The target is the bacterial ribonuclease VapC.

Target sequence: MAKFLLDSDVLIWLLRGRAETMRLVDRLHGGTHAALACSALSVLEVWTGVRPGEERRTEALMESLQVVPVDASIARRAAGLLVSRKRQRDPREWIDVLIAATCLELHLTLVTYNARDYPYPDISLYPTSVIS

Starting minibinder: MEELRREIRRLAREIERAVRRLSPEDREEVAGYKNAVLFPASSPRSERSARLAIEVAEEFLRELRRR

A model of the two together, with the target as the first chain:
């Protein structure tokens, strides 16, 4: 059962082999034995940015994760978030709000470097930057 | 699945060995690619995922050995 949902930016950094991101995700894996997940929307975002020669690595990354579809219940929750923020007609926010709704609906902790894009009070955010 | 995990560990060791033989410039060039290849292999969720990760790792190892 997945416990963490990796946002598109984390996936892109994993594809590019950023050591800090590798260590972050390794901690999630080893501490919980939970499968890692991503949204189908992140599949869209990652594949639109794939460079020549990255196709097989991208496929391998996506196969290593549980991909969560956007269903009607997630869409309805996302609609509620948009309405409550008075942003229901701003399509620039739809990907982020659907990812947030996925985390809320399925009780997943979001792993992202862009926490400011997820200003939802009930969302669980994993700390991606620790200085100690 | 255990057999596939053993093969993955073997490939990871071979990749690390091959990287150590490279020049400092080549090691720096491939460091990110090495990490990206090894991440999907480190904790495969299924046999399909493991086999794909093995294929990608084998391709990378062949590339390293050609350098």
């Amino acid at each position: 059962m997945a416990k963490f949902l990796l946002d598109s930016d984390v996936l892109i950094w994993l594809l590019r082999g950023r050591a800090e991101t590798m260590r972050l995700v390794d901690r999630l894996h080893g501490g919980t034995h939970a499968a890692l997940a991503c949204s189908a929307l992140s599949v869209l975002e990652v594949w639109t940015g794939v460079r020549p020669g990255e196709e097989r690595r991208t496929e391998a990354l996506m196969e290593s994760l549980q991909v969560v579809p956007v269903d009607a219940s997630i869409a309805r929750r996302a609609a509620g978030l948009l309405v409550s923020r008075k942003r229901q007609r701003d399509p620039r926010e739809w990907i982020d709000v659907l990812i947030a709704a996925t985390c809320l609906e399925l009780h997943l902790t979001l792993v992202t470097y862009n926490a400011r894009d997820y200003p939802y009070p009930d969302i669980s955010l994993y700390p991606t930057s620790v200085i100690s | 699945m255990e057999e596939l995990r053993r093969e993955i560990r073997r490939l990871a060791r071979e990749i690390e060995r091959a990287v150590r033989r490279l020049s400092p410039e080549d090691r720096e060039e491939v460091a990110g690619y090495k990490n990206a290849v090894l991440f999907p292999a480190s904790s495969p969720r299924s046999e399909r995922s493991a086999r794909l990760a093995i294929e990608v790792a084998e391709e990378f190892l062949r590339e390293l050995r050609r350098r």

All structures and binding effects described here are model predictions, and experiments might show something different.

## Variant 1: A36→P

Binder A36, in helix 2, rests against the target's L15. Proline here brings a large predicted loss, and the model can no longer place the binder with confidence. Proline lacks the backbone NH that a helix uses for hydrogen bonding, so it probably distorts this segment. The starting design remains the current lead.

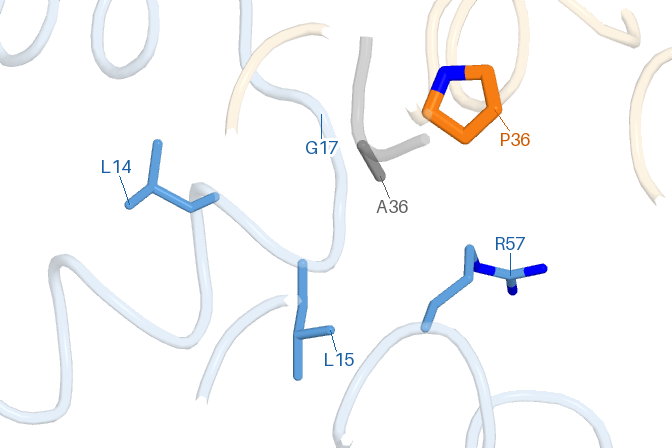
A36→P, laid onto the earlier design's pose near target L14, L15, G17 and R57, with the old side chain gray, the new one orange and target residues blue. Here and below, any dashes link polar atoms that lie close in one sampled model; the text follows the consensus of the predictions, so the two can differ.

## Variant 2: F39→Q and L52→I

Binder F39 fills a hydrophobic patch made of target L14, M22, V25 and L61, while L52, in helix 3, lies against target E59, A60 and E63. The pair gives a large predicted loss and no reliable pose. Putting a polar amide into that greasy patch is a plausible cause, though isoleucine's different branching may contribute.

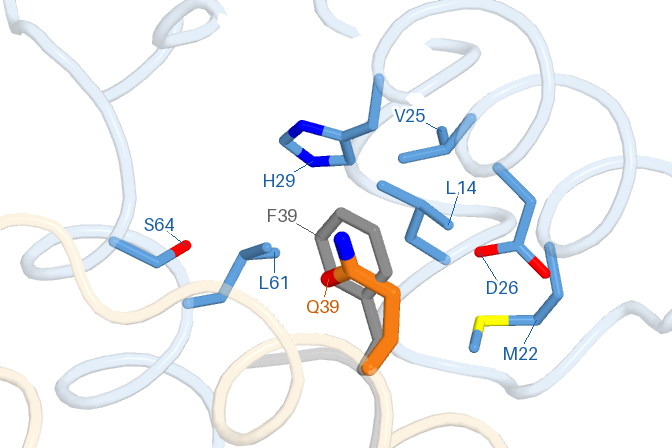
F39→Q with target residues including L14, M22, V25 and L61.

## Variant 3: G32→A and P40→F

In helix 2, G32 only grazes the target's R16 and G17, and P40 sits against its A60 and L61. The predicted loss is large, with the binder's placement left uncertain. Both mutations add bulk, and either could crowd the interface.

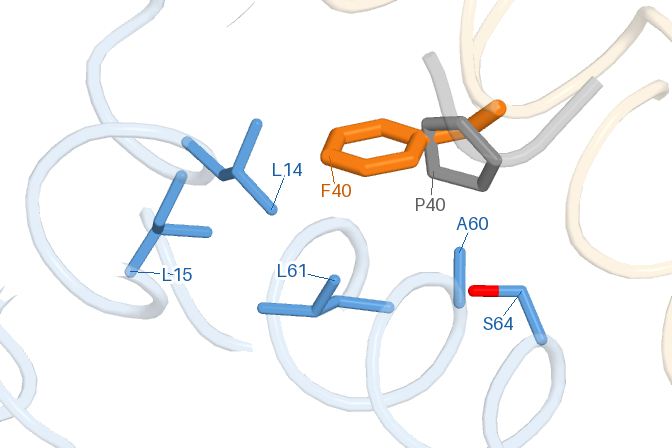
P40→F near target L15, A60, L61 and S64.

## Variant 4: R48→W and L52→Y

Binder R48 forms salt bridges with target E59 and E63, and L52 covers the same stretch of helix. Making both aromatic causes a large predicted loss, and no dependable pose emerges. This acidic surface may miss the positive charge, or the rings may not fit.

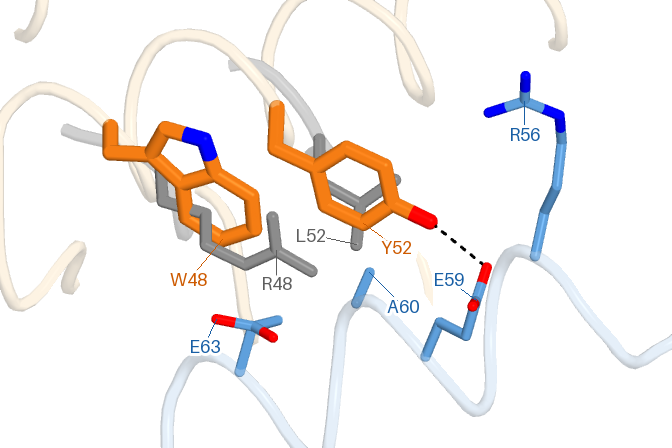
L52→Y and R48→W beside target R56, E59, A60 and E63.

## Variant 5: N35→Y and R45→W

The binder's N35 hydrogen-bonds to the backbone of target G17 and touches M22, while its loop residue R45 lies along target S64 and L65. The result is a predicted loss, with an uncertain binding mode. Tyrosine is unlikely to reproduce asparagine's short-range hydrogen bond, but the tryptophan could also be responsible.

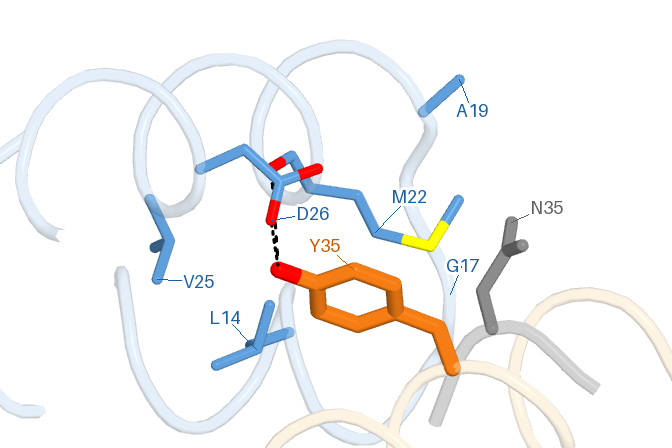
N35→Y near target L14, G17, M22 and V25.

## Variant 6: S49→T

Binder S49, in helix 3, touches the target's E63. Adding just a methyl group produces a large predicted loss and leaves the complex poorly defined. Threonine branches at its β-carbon, right beside the backbone, which may be awkward in a tight helical site.

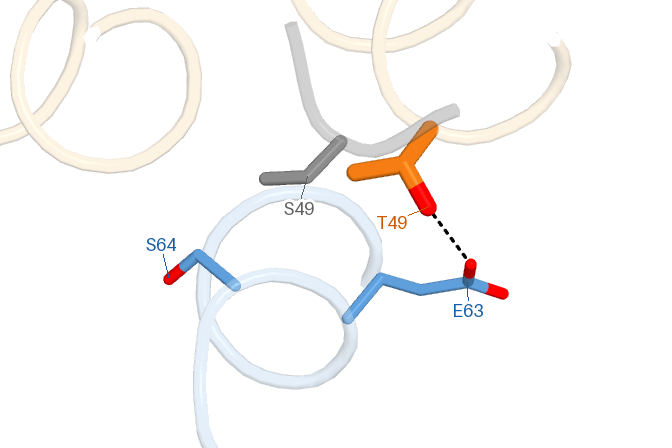
S49→T next to target E63 and S64.

## Variant 7: A36→I

Isoleucine offers more hydrophobic surface than the alanine that meets target L15. It registers a predicted loss, without a trustworthy pose. The space between helix 2 and the target may be too narrow for a branched side chain.

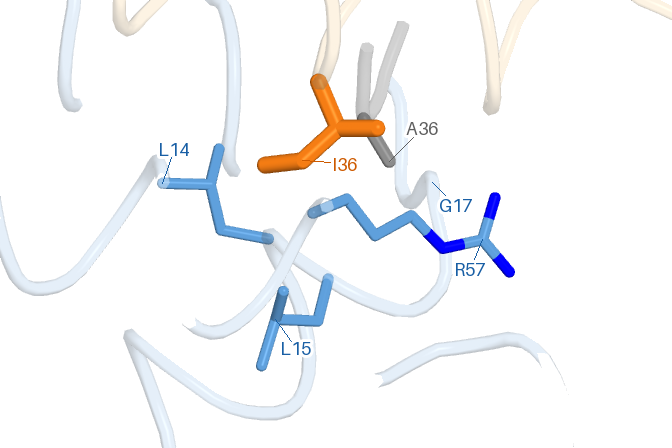
A36→I with target L14, L15, G17 and R57.

## Variant 8: A57→M

Binder A57, in helix 3, has no steady contact with the target. Methionine delivers a large predicted gain, and this variant becomes the current lead.

M57 makes no steady contact either. Elsewhere, binder S43 gains a hydrogen bond to the backbone of target H33 and binder R45 reaches target Q66, while the salt bridge from binder E59 to target R56 disappears. The effect appears indirect, perhaps arising from altered packing within the binder.

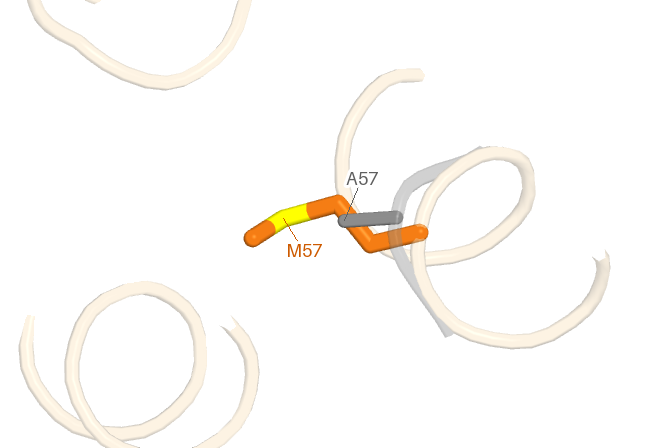
A57→M, with no target residue close enough to be drawn.

## Variant 9: P40→H and R48→E

In the current lead, P40 touches target A60 and L61, and R48 pairs with target E63. A large predicted loss follows, and the model cannot settle on a pose. Glutamate probably repels the acidic patch, and histidine may be too bulky or polar for its site.

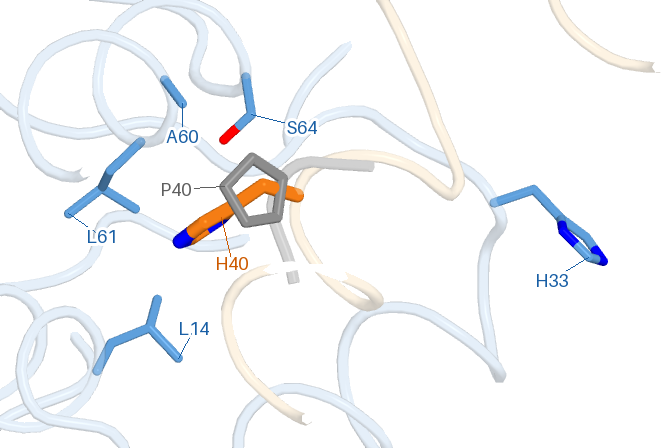
P40→H near target H33, A60, L61 and S64.

## Variant 10: Y33→E

Binder Y33, in helix 2, leans on the target's R57. Glutamate yields a predicted gain and is carried forward with M57. E33 only brushes R57 in this model, so the benefit may come from placing a negative charge near the arginine.

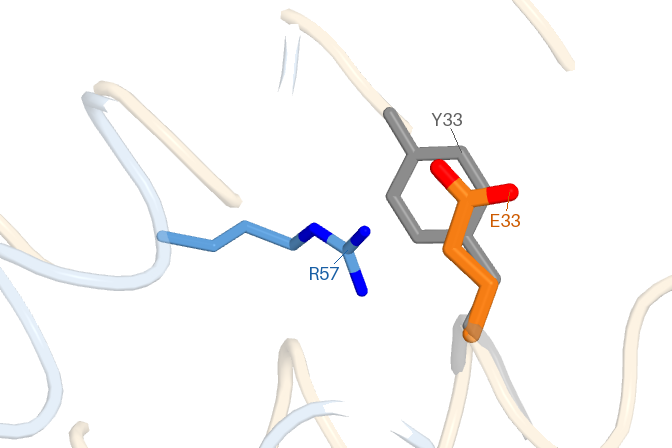
Y33→E beside target R57.

## Variant 11: S49→A

This mutation removes the hydroxyl from the serine facing target E63. Predicted binding is essentially unchanged, so the current lead keeps serine. Alanine maintains the contact with E63. Taken with the threonine result, this suggests that small size matters more here than the hydroxyl.

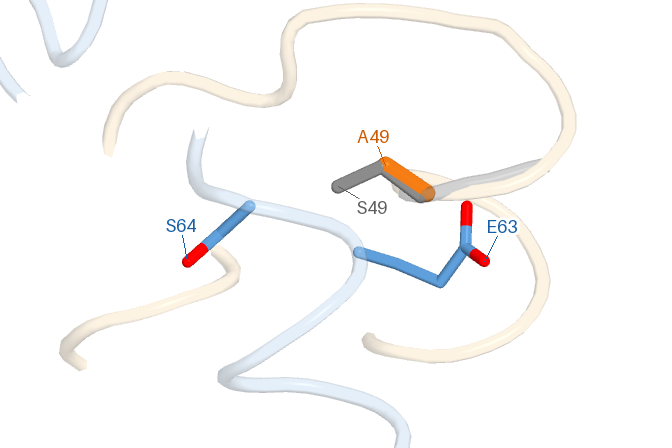
S49→A next to target E63 and S64.

## Variant 12: G32→R and L52→T

Binder G32 sits lightly by target R16 and G17, and L52 spans target E59, A60 and E63. Together the mutations give a predicted loss. R32 now presses against G17, and T52 keeps leucine's partners and adds a hydrogen bond to E63, but binder A36 loses touch with target L15. The new contacts may not make up for a shift in helix 2 or for giving up leucine's nonpolar surface.

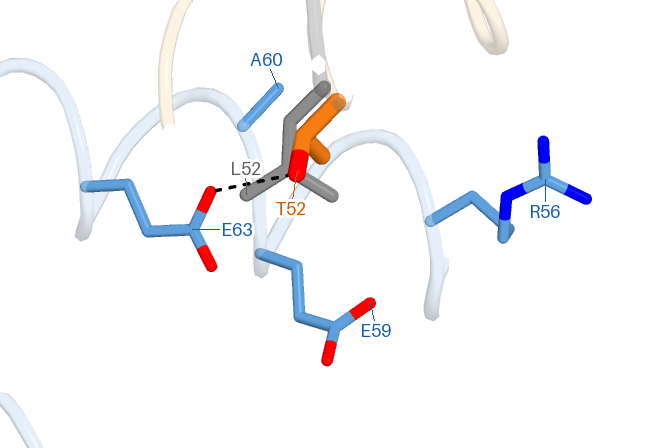
L52→T with target R56, E59, A60 and E63.

## Variant 13: S43→P and R48→M

The binder's loop residue S43 touches target T32 and H33, hydrogen-bonding to the H33 backbone, and R48 bridges to target E59 and E63. The outcome is a large predicted loss, with no convincing placement. Methionine cannot form salt bridges, and proline may reshape the loop. Every variant lacking R48 has fared poorly, though each carries a second mutation.

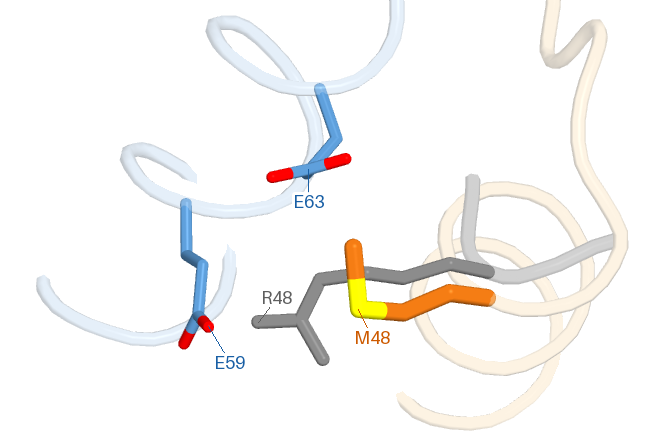
R48→M, laid onto the earlier design's pose beside target E59 and E63.

## Variant 14: P40→I and S43→A

Binder P40 contacts target A60 and L61, and S43 supplies the hydrogen bond to target H33. This combination earns a predicted gain, and both mutations join the current lead.

I40 keeps proline's partners and also reaches target R57. A43 still touches H33 without the hydrogen bond, and binder F39 loses contact with target M22. Isoleucine may fill its site better, and both new residues may favor a more regular backbone, but their contributions cannot be separated.

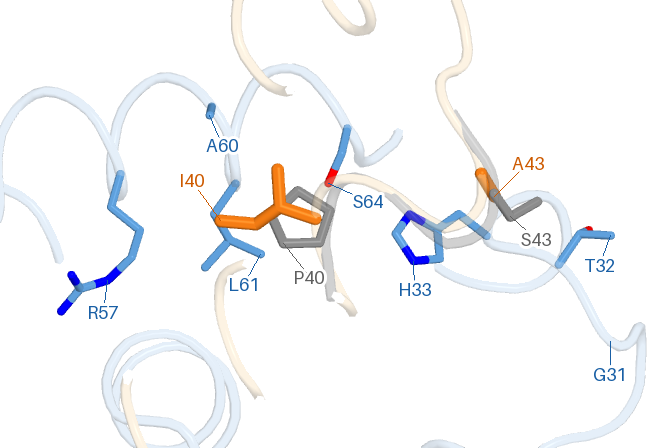
P40→I and S43→A among target T32, H33, R57, A60 and L61.

## Variant 15: I40→F

The newly installed I40 nestles against target R57, A60 and L61. Phenylalanine leads to a large predicted loss. The ring touches L15, R57 and L61 but leaves A60. Binder E33 and F39 pick up contacts with target R57 and M22, yet A36 loses target L15, F39 loses target L61, and R48 loses its bridge to target E59. The ring seems to displace its neighbors, consistent with the earlier variants carrying phenylalanine or histidine here.

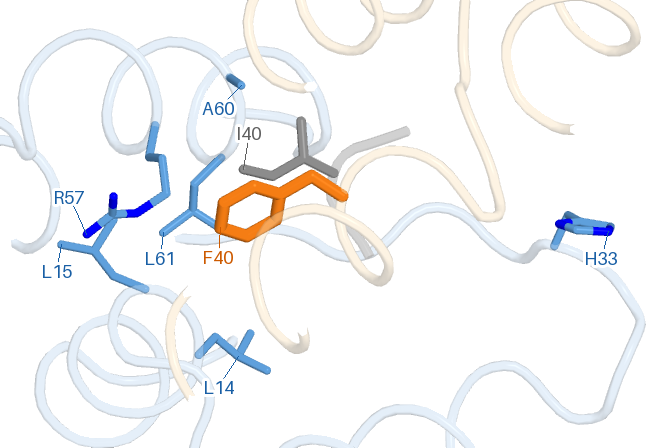
I40→F near target L15, R57, A60 and L61.

## Variant 16: S49→P and L52→K

Both binder residues face target E63, and L52 also meets target E59 and A60. The variant shows a large predicted loss. K52 forms a salt bridge with target E59 but leaves E63, and P49 touches E63 and S64. Despite some added contacts elsewhere, binder I40 loses target L61 and R45 slips off target S64 and L65. Proline may disturb helix 3, or lysine may cover the surface less well than leucine.

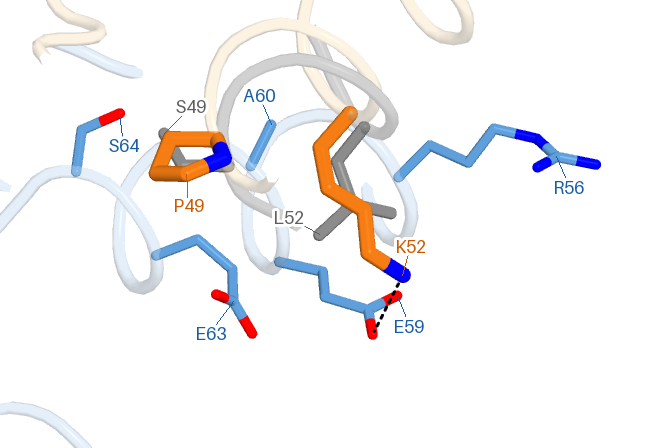
L52→K and S49→P with target E59, A60, E63 and S64.

## Variant 17: R9→E

Binder R9 lies in helix 1 and makes no lasting contact with the target. Reversing its charge is about neutral in the prediction, and the mutation is not kept. E9 also stays clear of the target, which probably explains the indifference.

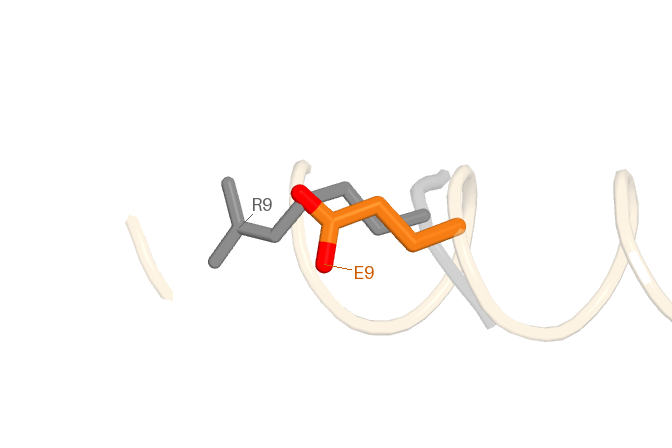
R9→E, with no target residue near enough to be shown.

## Variant 18: A36→D

Here a negative charge replaces the methyl group resting on target L15. The model returns a large predicted loss. D36 still touches L15 and forms a salt bridge with target R57, and binder E33, F39 and A43 gain contacts too. These contacts do not explain the result. Burying a carboxylate beside leucine, and aspartate's low helix propensity, may outweigh them.

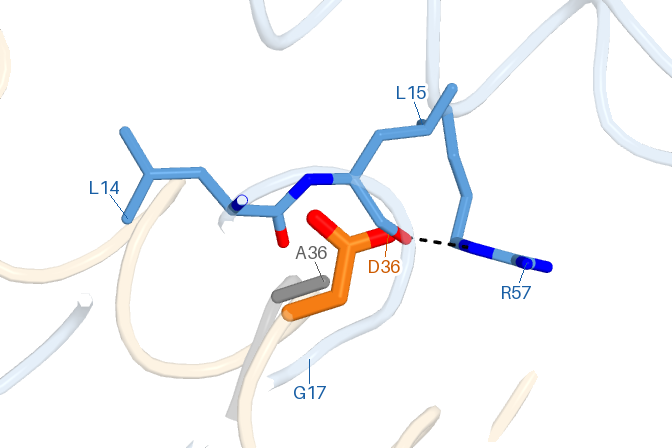
A36→D with target L14, L15, G17 and R57.

## Variant 19: A36→V

Valine is a modest enlargement of the alanine facing target L15. It brings a predicted loss. V36 retains the L15 contact, but binder N35 no longer lies snugly against target G17. As with isoleucine, branching may nudge the helix away, and all the substitutions here suggest a site suited to a small, helix-friendly residue.

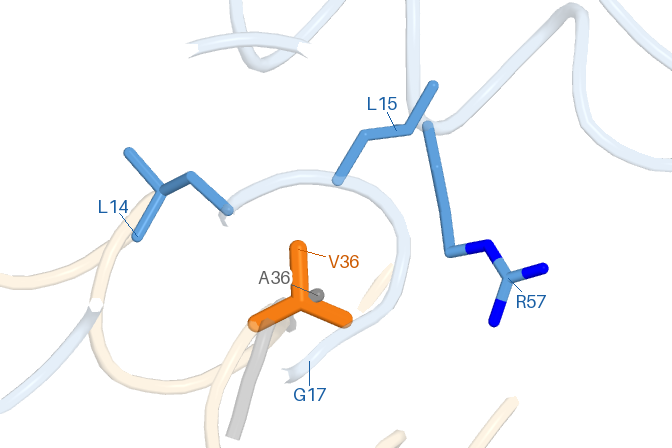
A36→V near target L14, L15, G17 and R57.

## What this target wants from a binder

The best design is variant 14, which carries Y33→E, P40→I, S43→A and A57→M. It shows a large predicted gain over the start and has a confidently modelled interface.

Final sequence: MEELRREIRRLAREIERAVRRLSPEDREEVAGEKNAVLFIASAPRSERSARLAIEVMEEFLRELRRR

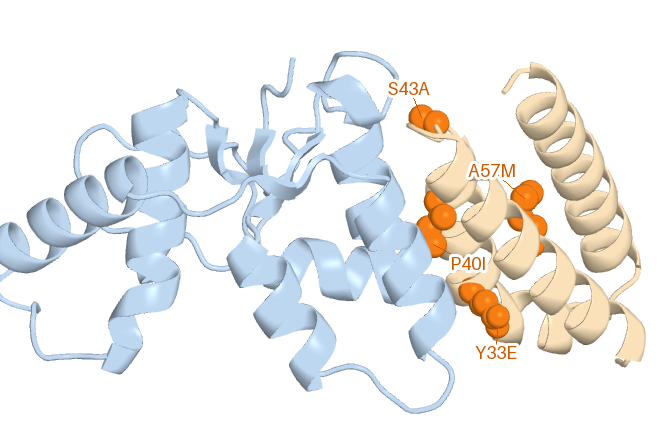
The whole final complex, with the target pale blue, the binder pale orange and side chains that differ from the start as orange spheres.

The predictions favor a closely fitted hydrophobic center on helix 2: alanine at 36 against target L15, phenylalanine at 39 against target L14, V25 and L61, and a medium aliphatic residue such as isoleucine at 40 against target A60 and L61. Alongside, binder N35 hydrogen-bonds to the target backbone at G17, and S42 to target H33.

Around this center, the favored charges complement the target. In the final model, binder E33 pairs with target R57, binder E55 with target R56, and binder R48 with target E59 and E63. Position 49 prefers serine or alanine, and methionine at 57 helps without steady target contact. The case for keeping N35, F39, R45, R48 and L52 is less direct, since they change only in paired mutations.

The predictions disfavor proline, branching or a negative charge at 36, aromatic rings at 40, and threonine at 49. An extra salt bridge or hydrogen bond does not appear to compensate for a poorer fit.